# A helical minibinder on the strand surface of a DUF4926 protein

The binder covers a surface of β-strands and adjoining loops on a DUF4926 domain-containing protein from Gammaproteobacteria, where a hydrophobic patch lies beside a run of acidic side chains. All structures and binding effects described here are computed estimates that await experimental testing.

Target sequence: MCLGCFKSLREYDVVKVITEVKEQPKIEIGDIGTILLIFNNGEAFEVENILNNGDTKWQSTLTRKQIKWVKASE

Starting binder, 90 residues: MQVSLALQIIRYFVSVLQENGLLTPHIIQKLRGMLQIYREARKKKKLTKEDIDEMQEKAQAIAEETDIVNSPEWIEVQKKVQEEVDKALN

Here is the predicted structure of the unmutated complex.
């Protein structure tokens, strides 16, 4: 069993968008984001994609199914 | 002050709101106002006392709107936040 498939996500973990997010065209599949807040016991996440210059590309609430864990913050 | 303190403060407030079943889409939108303070502090690489005061004003408004301002949980989280702020200032 893949450890990342059932991992409980934590604040500041890095995730990747893996599904289309309807009605939010700035959010593209493959975008990397950082978890800022966790809602509803890990069912929803406030995620931010930060551009190289430090500006925010987007910030949105995403569900667990819309993201995949990439790495812990460090 | 460390910019990460802003997100820690927001997380304390979110925890109390969630435990009380108060994380509606409307309240989440108000929390984004506090997240904006964090994002601006991160961009300027500085968290000021004024930034913290503004976050506290937004938190108080949420507590008043959701009617938890006098609850034991809210009072305790305010104490915890103040303790962390005091540590960061000293």
């Amino acid at each position: 069993m893949c450890l990342g498939c059932f991992k409980s996500l934590r604040e500041y973990d890095v995730v990747k968008v893996i599904t289309e997010v309807k009605e939010q065209p700035k959010i593209e599949i493959g975008d990397i984001g950082t978890i800022l807040l966790i809602f509803n016991n890990g069912e929803a996440f406030e995620v931010e994609n930060i551009l190289n210059n430090g500006d925010t590309k987007w910030q949105s609430t995403l569900t667990r199914k819309q993201i995949k864990w990439v790495k812990a913050s460090e | 002050m460390q910019v990460s303190l802003a997100l820690q403060i927001i997380r304390y407030f979110v925890s109390v709101l969630q435990e009380n079943g108060l994380l509606t889409p409307h309240i989440i939108q108000k929390l984004r106002g506090m997240l904006q303070i964090y994002r601006e502090a991160r961009k300027k690489k500085k968290l000021t006392k004024e930034d913290i005061d503004e976050m506290q004003e937004k938190a108080q408004a949420i507590a008043e709107e959701t009617d938890i301002v006098n609850s034991p949980e809210w009072i305790e989280v305010q104490k915890k936040v103040q303790e962390e702020v005091d540590k960061a200032l000293n």

Binder helices 1 and 2 share the hydrophobic patch, formed by target Y12, L36, L37 and F39, while helix 2 also reaches the acidic target residues E46, E48 and D55. Each candidate is compared with the parent sequence, meaning the best design so far. Mutations always refer to the binder.

## The hydrophobic patch and its borders

The first candidate combines L7E and L35F. Binder L7 rests against target Y12 and L36, and binder L35 against target L36, L37 and E46. The pair is predicted to be severely damaging, and no reliable complex emerges. A charge on the hydrophobic patch or crowding by the phenyl ring could be responsible.

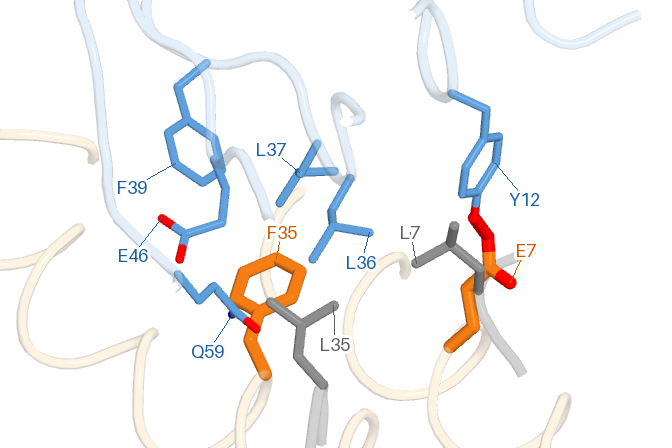
L7E and L35F near target Y12, L36, L37 and E46, with old side chains gray, new ones orange and target residues blue. In every panel, a dashed line is a polar contact in that particular model; the discussion ignores those that don't recur across predictions.

Next come Q18L, R39M and K43S. Binder Q18 touches target F39 and hydrogen-bonds to the N40 backbone, binder R39 contacts target E48 and hydrogen-bonds to Q59, and binder K43 forms a salt bridge with target D55. Predicted binding is sharply reduced, leaving the binder's placement uncertain. The combined loss of hydrogen-bonding groups and positive charge is a plausible cause.

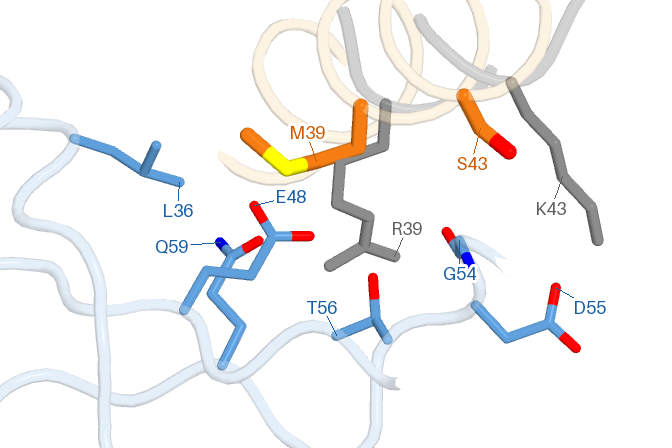
R39M and K43S, superposed on the parent complex, near target E48, D55 and Q59.

Q18W and I28F place aromatic rings at two positions that touch target F39. This candidate is predicted to bind far more weakly, without a dependable binding mode. There may be too little room for the rings, and tryptophan also gives up the glutamine's amide.

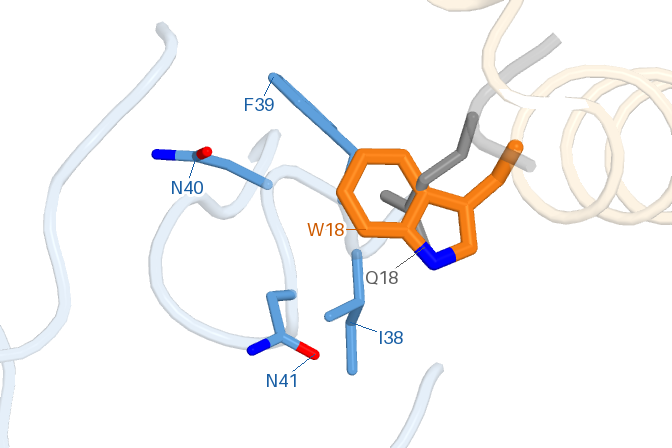
Q18W beside target I38, F39, N40 and N41.

R11A removes an arginine that contacts target E11 and hydrogen-bonds to the L36 backbone, while Y38W enlarges a residue that only grazes target Y12, L36 and E48. The modelled interaction gets weaker. Binder W38 now lies against target L36, and binder L7 and Q18 gain contacts, but A11 hardly reaches the target. Either the lost arginine contacts or the bulkier ring could account for the decline.

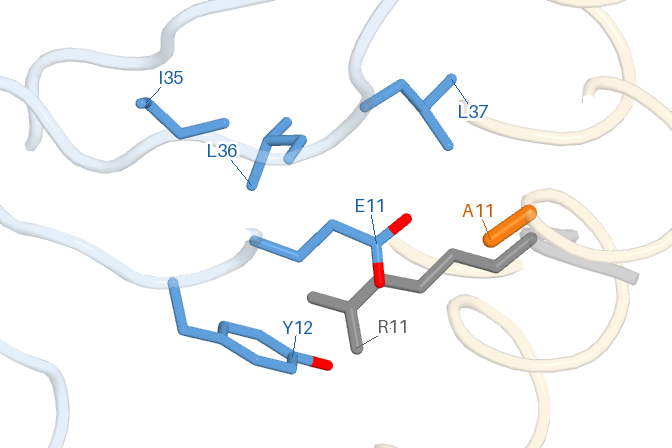
R11A near target E11, Y12, L36 and L37.

L23I alters a loop residue that touches target F39, and K46Y alters one with no persistent target contact. Together they are predicted to be beneficial, and both enter the parent sequence. Binder I23 keeps its contact, Y46 stays off the interface, and binder L31 now also meets target F39. The helices may settle better around that ring, though neither mutation can be credited alone.

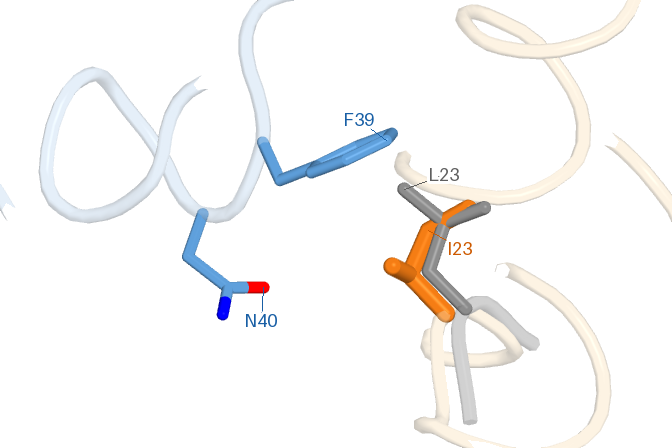
L23I beside target F39 and N40.

## Helix 1 and the neighboring helix 2 contacts

The next candidate carries S4W, I10V and R39H. Binder S4 skims target Y12, I10 lies against target L37, and R39 contacts target E48 and T56 and hydrogen-bonds to Q59. The combination is predicted to be strongly deleterious. Binder W4 still makes little contact, V10 retains target L37, and H39 hydrogen-bonds to target E48 and Q59 without reaching T56. Histidine is mostly uncharged, so it may suit this acidic site poorly, while valine offers less hydrophobic surface.

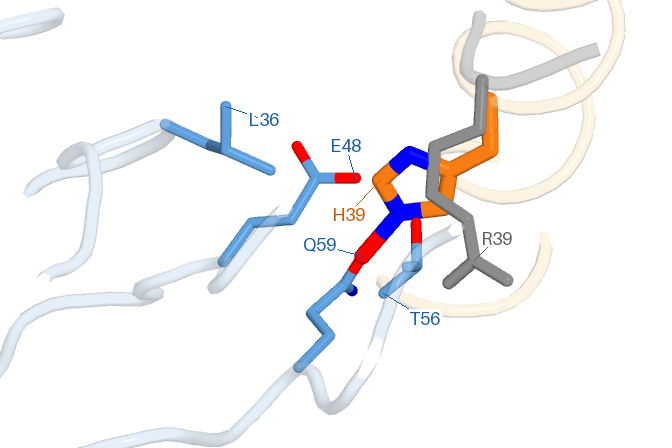
R39H near target L36, E48, T56 and Q59.

R11A returns, now with Q18N and I52V. In the parent sequence, R11 contacts target E11, Y12 and the L36 backbone, Q18 engages target F39 and the N40 backbone, and I52 has no steady target partner. Predicted binding is improved, and all three mutations are carried forward. Binder A11 again makes only slight contact, but N18 hydrogen-bonds to the backbone of target I38 as well as N40, still touching F39. The shorter amide probably fits this backbone better, although its effect is not isolated. The arginine at position 11 appears dispensable here.

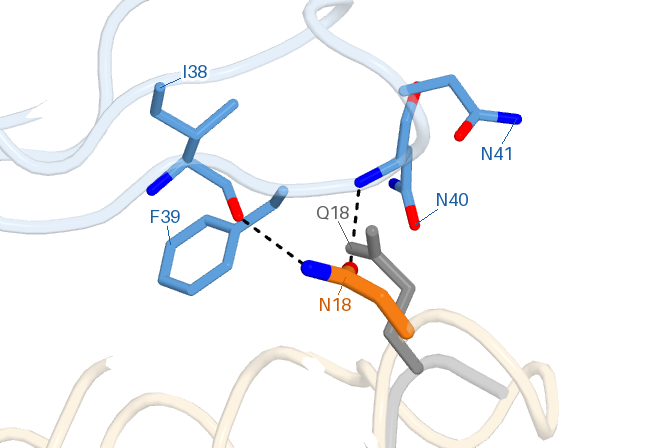
Q18N beside target I38, F39, N40 and N41.

S4M, H26E and L31I respectively change a residue that skims target Y12, one away from the interface, and one touching target F39. The set is predicted to be neutral, so the parent sequence stays. Binder M4 reaches target Y12, I31 retains F39, and E26 makes no lasting contact. Binder I23 and R42 also pick up target N40 and T56, respectively, but the added contacts bring no evident net gain.

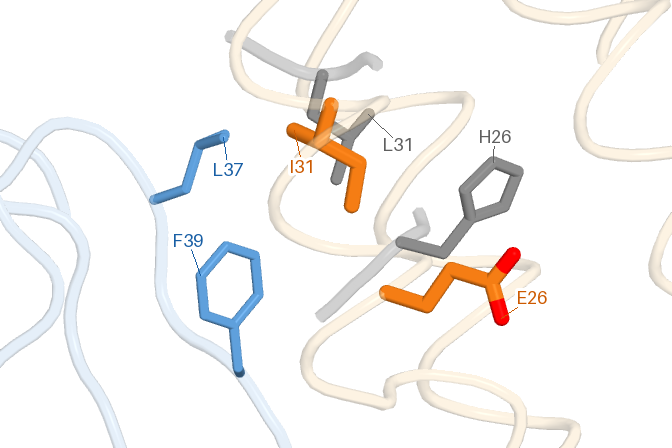
H26E and L31I, with target L37 and F39.

V14L enlarges a side chain lying on target L37 and F39, and N18W replaces the amide bonded to the target I38 and N40 backbone. The modelled interaction gets much weaker, and the binder cannot be placed reliably. As in the earlier candidate with tryptophan at 18, excess bulk near target F39 and the missing amide are likely explanations.

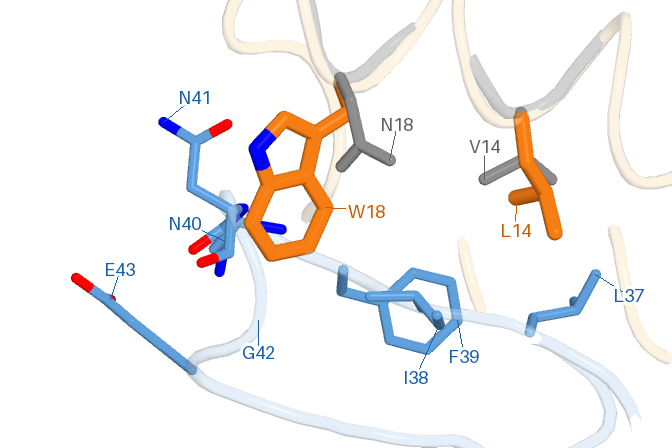
V14L and N18W, superposed on the parent complex, near target L37, I38, F39 and N40.

## The Y12 corner and the acidic flank

L7Y changes the leucine on target Y12 and L36, and R42Q changes an arginine that pairs with target E48 and leans on I50. A large reduction in binding is predicted. Binder Y7 contacts target E11 and Y12 and hydrogen-bonds to the L36 backbone, but Q42 disengages and binder R39 loses target T56. The tyrosine's contacts apparently cannot offset the lost salt bridge and leucine packing.

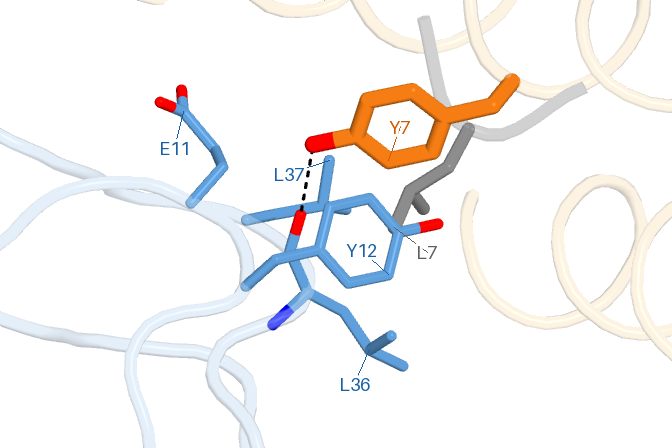
L7Y near target E11, Y12, L36 and L37.

L7A, I28V and R39S each shorten a side chain. Binder L7 covers target Y12 and L36, I28 touches target F39, and R39 spans target E48, T56 and Q59. The result is predicted to be highly damaging, with no trustworthy arrangement of the complex. Withdrawing contacts across the whole interface probably leaves too little to anchor it.

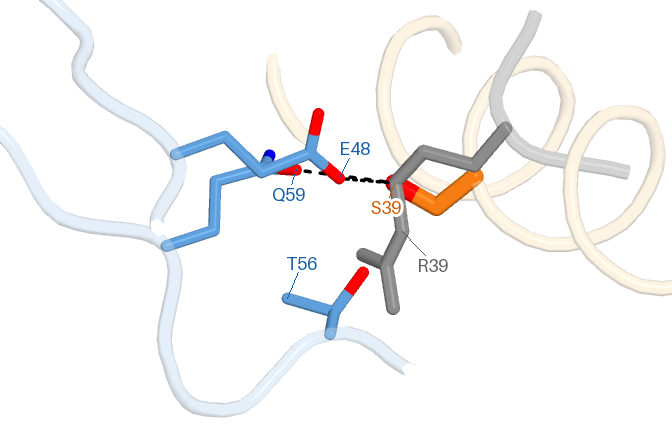
R39S near target E48, T56 and Q59.

Another candidate puts rings at L7 and R39 and at K43, the partner of target D55, through L7H, R39Y and K43H. It is predicted to bind much more weakly. Binder H7 hydrogen-bonds to target Y12 and the L36 backbone, and Y39 touches target L36 and Q59 and hydrogen-bonds to E46. However, H43 leaves target D55, and binder L31, L35 and R32 each lose packing. The new hydrogen bonds seem a poor exchange for positive charge and hydrophobic contact.

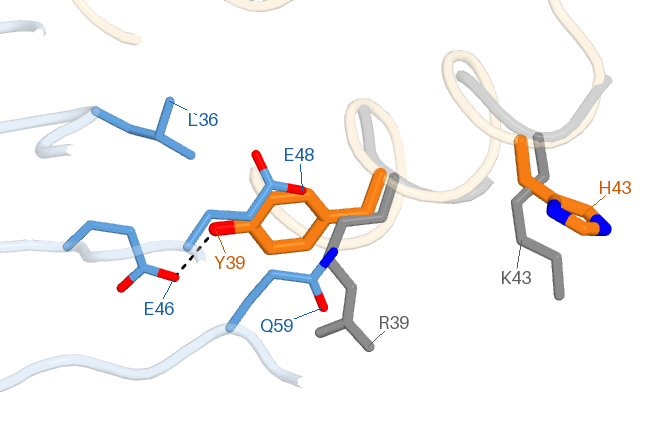
R39Y and K43H near target L36, E46, E48 and Q59, with the parent binder superposed on the candidate complex.

S4M is then paired with R39K. The serine only grazes target Y12, while the arginine contacts target E48 and hydrogen-bonds to T56 and Q59. This pair is predicted to be advantageous and joins the parent sequence. Binder M4 rests on target Y12, and K39 keeps the hydrogen bonds while forming a salt bridge with target E48. Binder L31 gains target L37, and L35 loses E46. Since S4M earlier appeared in a neutral set, lysine is the likelier contributor, though it is not tested alone.

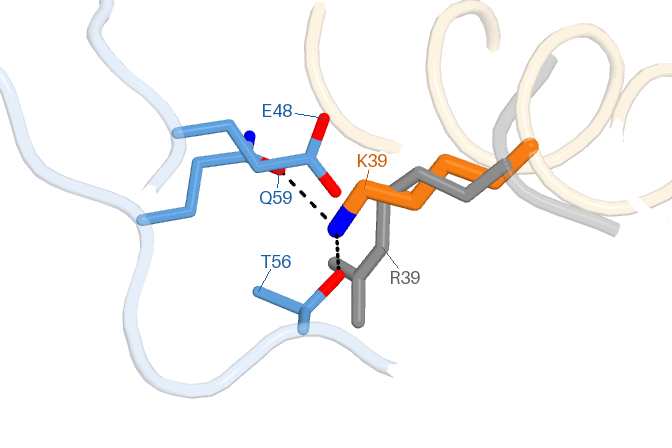
R39K near target E48, T56 and Q59.

## Helix 2 and the periphery

I28L reshapes a side chain on target F39, and R42E reverses the charge of a residue that engages target E48 and I50. Predicted binding is greatly reduced, and no convincing complex forms. Repulsion from target E48 is the simplest explanation, although every candidate altering I28 has also lacked a reliable complex.

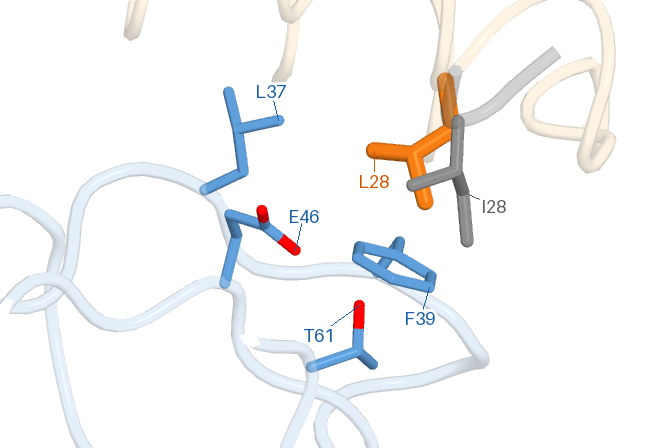
I28L near target L37, F39, E46 and T61.

N18D changes the residue bonded to the target I38 and N40 backbone, and K39L the one linking target E48, T56 and Q59. Together they are predicted to be severely deleterious. Binder D18 bonds to the target N40 and N41 backbone but loses I38, L39 makes only faint contact, and binder L31 leaves target L37 and F39. Neither new side chain can donate a hydrogen bond in its usual state, which may explain the decline.

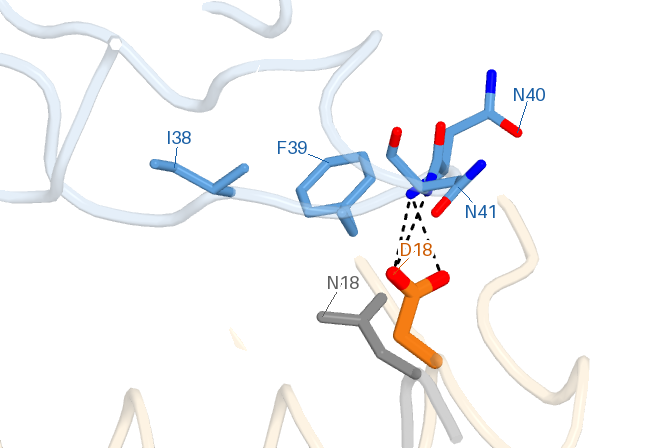
N18D beside target I38, F39, N40 and N41.

M4L, R32H and K39Q are tested together. Binder M4 lies on target Y12, R32 forms a salt bridge with target E46 and hydrogen-bonds to T61, and K39 pairs with target E48. The modelled interaction becomes far weaker. Binder L4 loses target Y12. H32 and Q39 still hydrogen-bond to their target partners, but their salt bridges vanish, as does that of binder K43. Hydrogen bonding alone seems insufficient on this acidic surface.

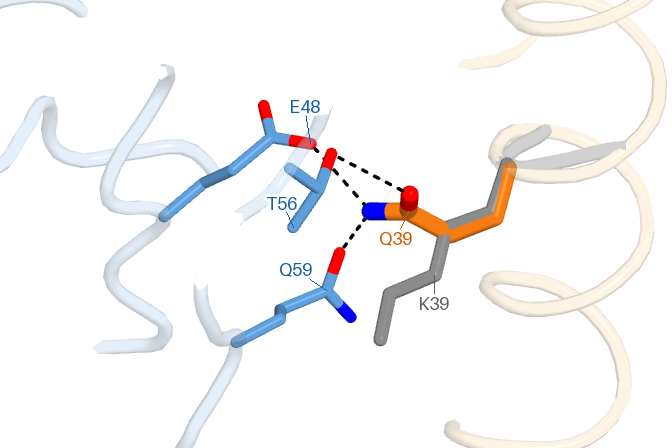
K39Q near target E48, T56 and Q59, with the parent binder superposed on the candidate complex.

M1L and Q29D affect residues with no persistent target contact. The candidate is predicted to bind more weakly and is not kept. Neither new residue engages the target, yet binder K39 loses its salt bridge with target E48. Added negative charge might contribute, but direct contacts do not explain the effect.

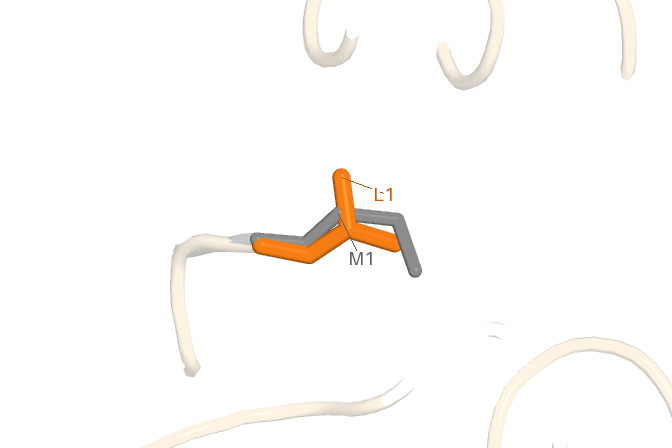
M1L, with no target residue close enough to be drawn.

## The complete interface

The best design carries S4M, R11A, Q18N, L23I, R39K, K46Y and I52V. It is predicted to bind far more tightly than the starting binder, with a confidently modelled interface.

Final binder: MQVMLALQIIAYFVSVLNENGLITPHIIQKLRGMLQIYKEARKKKYLTKEDVDEMQEKAQAIAEETDIVNSPEWIEVQKKVQEEVDKALN

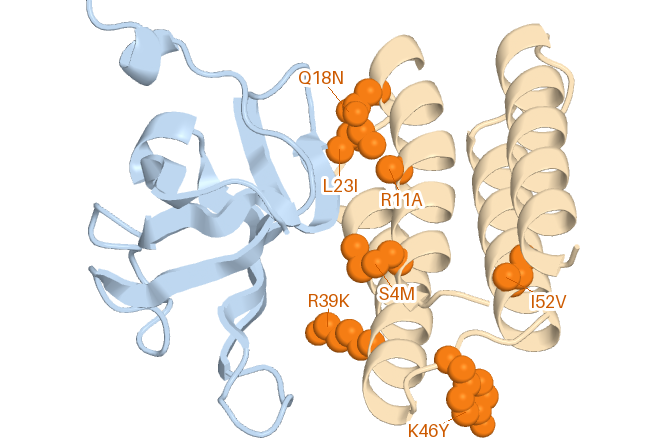
The final complex, with the target pale blue, the binder pale orange and side chains that differ from the start as orange spheres.

Because mutations are always tested in groups, preferences at single positions remain inferences. On the hydrophobic patch, the predictions favor moderately sized aliphatic side chains. Binder M4 and L7 cover target Y12, while L7, I10, V14, L31 and L35 cover target L36 and L37. Binder V14, I23, I28 and L31 surround target F39. Beside that ring, a short, neutral amide at position 18 suits the target I38 and N40 backbone.

On the acidic flank, the predictions favor long, positively charged side chains: binder R32 for target E46, K39 and R42 for E48, and K43 for D55. Lysine at 39 also hydrogen-bonds to target T56 and Q59. They disfavor neutralizing or reversing these charges, replacing L7 or I28, and crowding target F39 with aromatic rings, even where a substitution creates new contacts.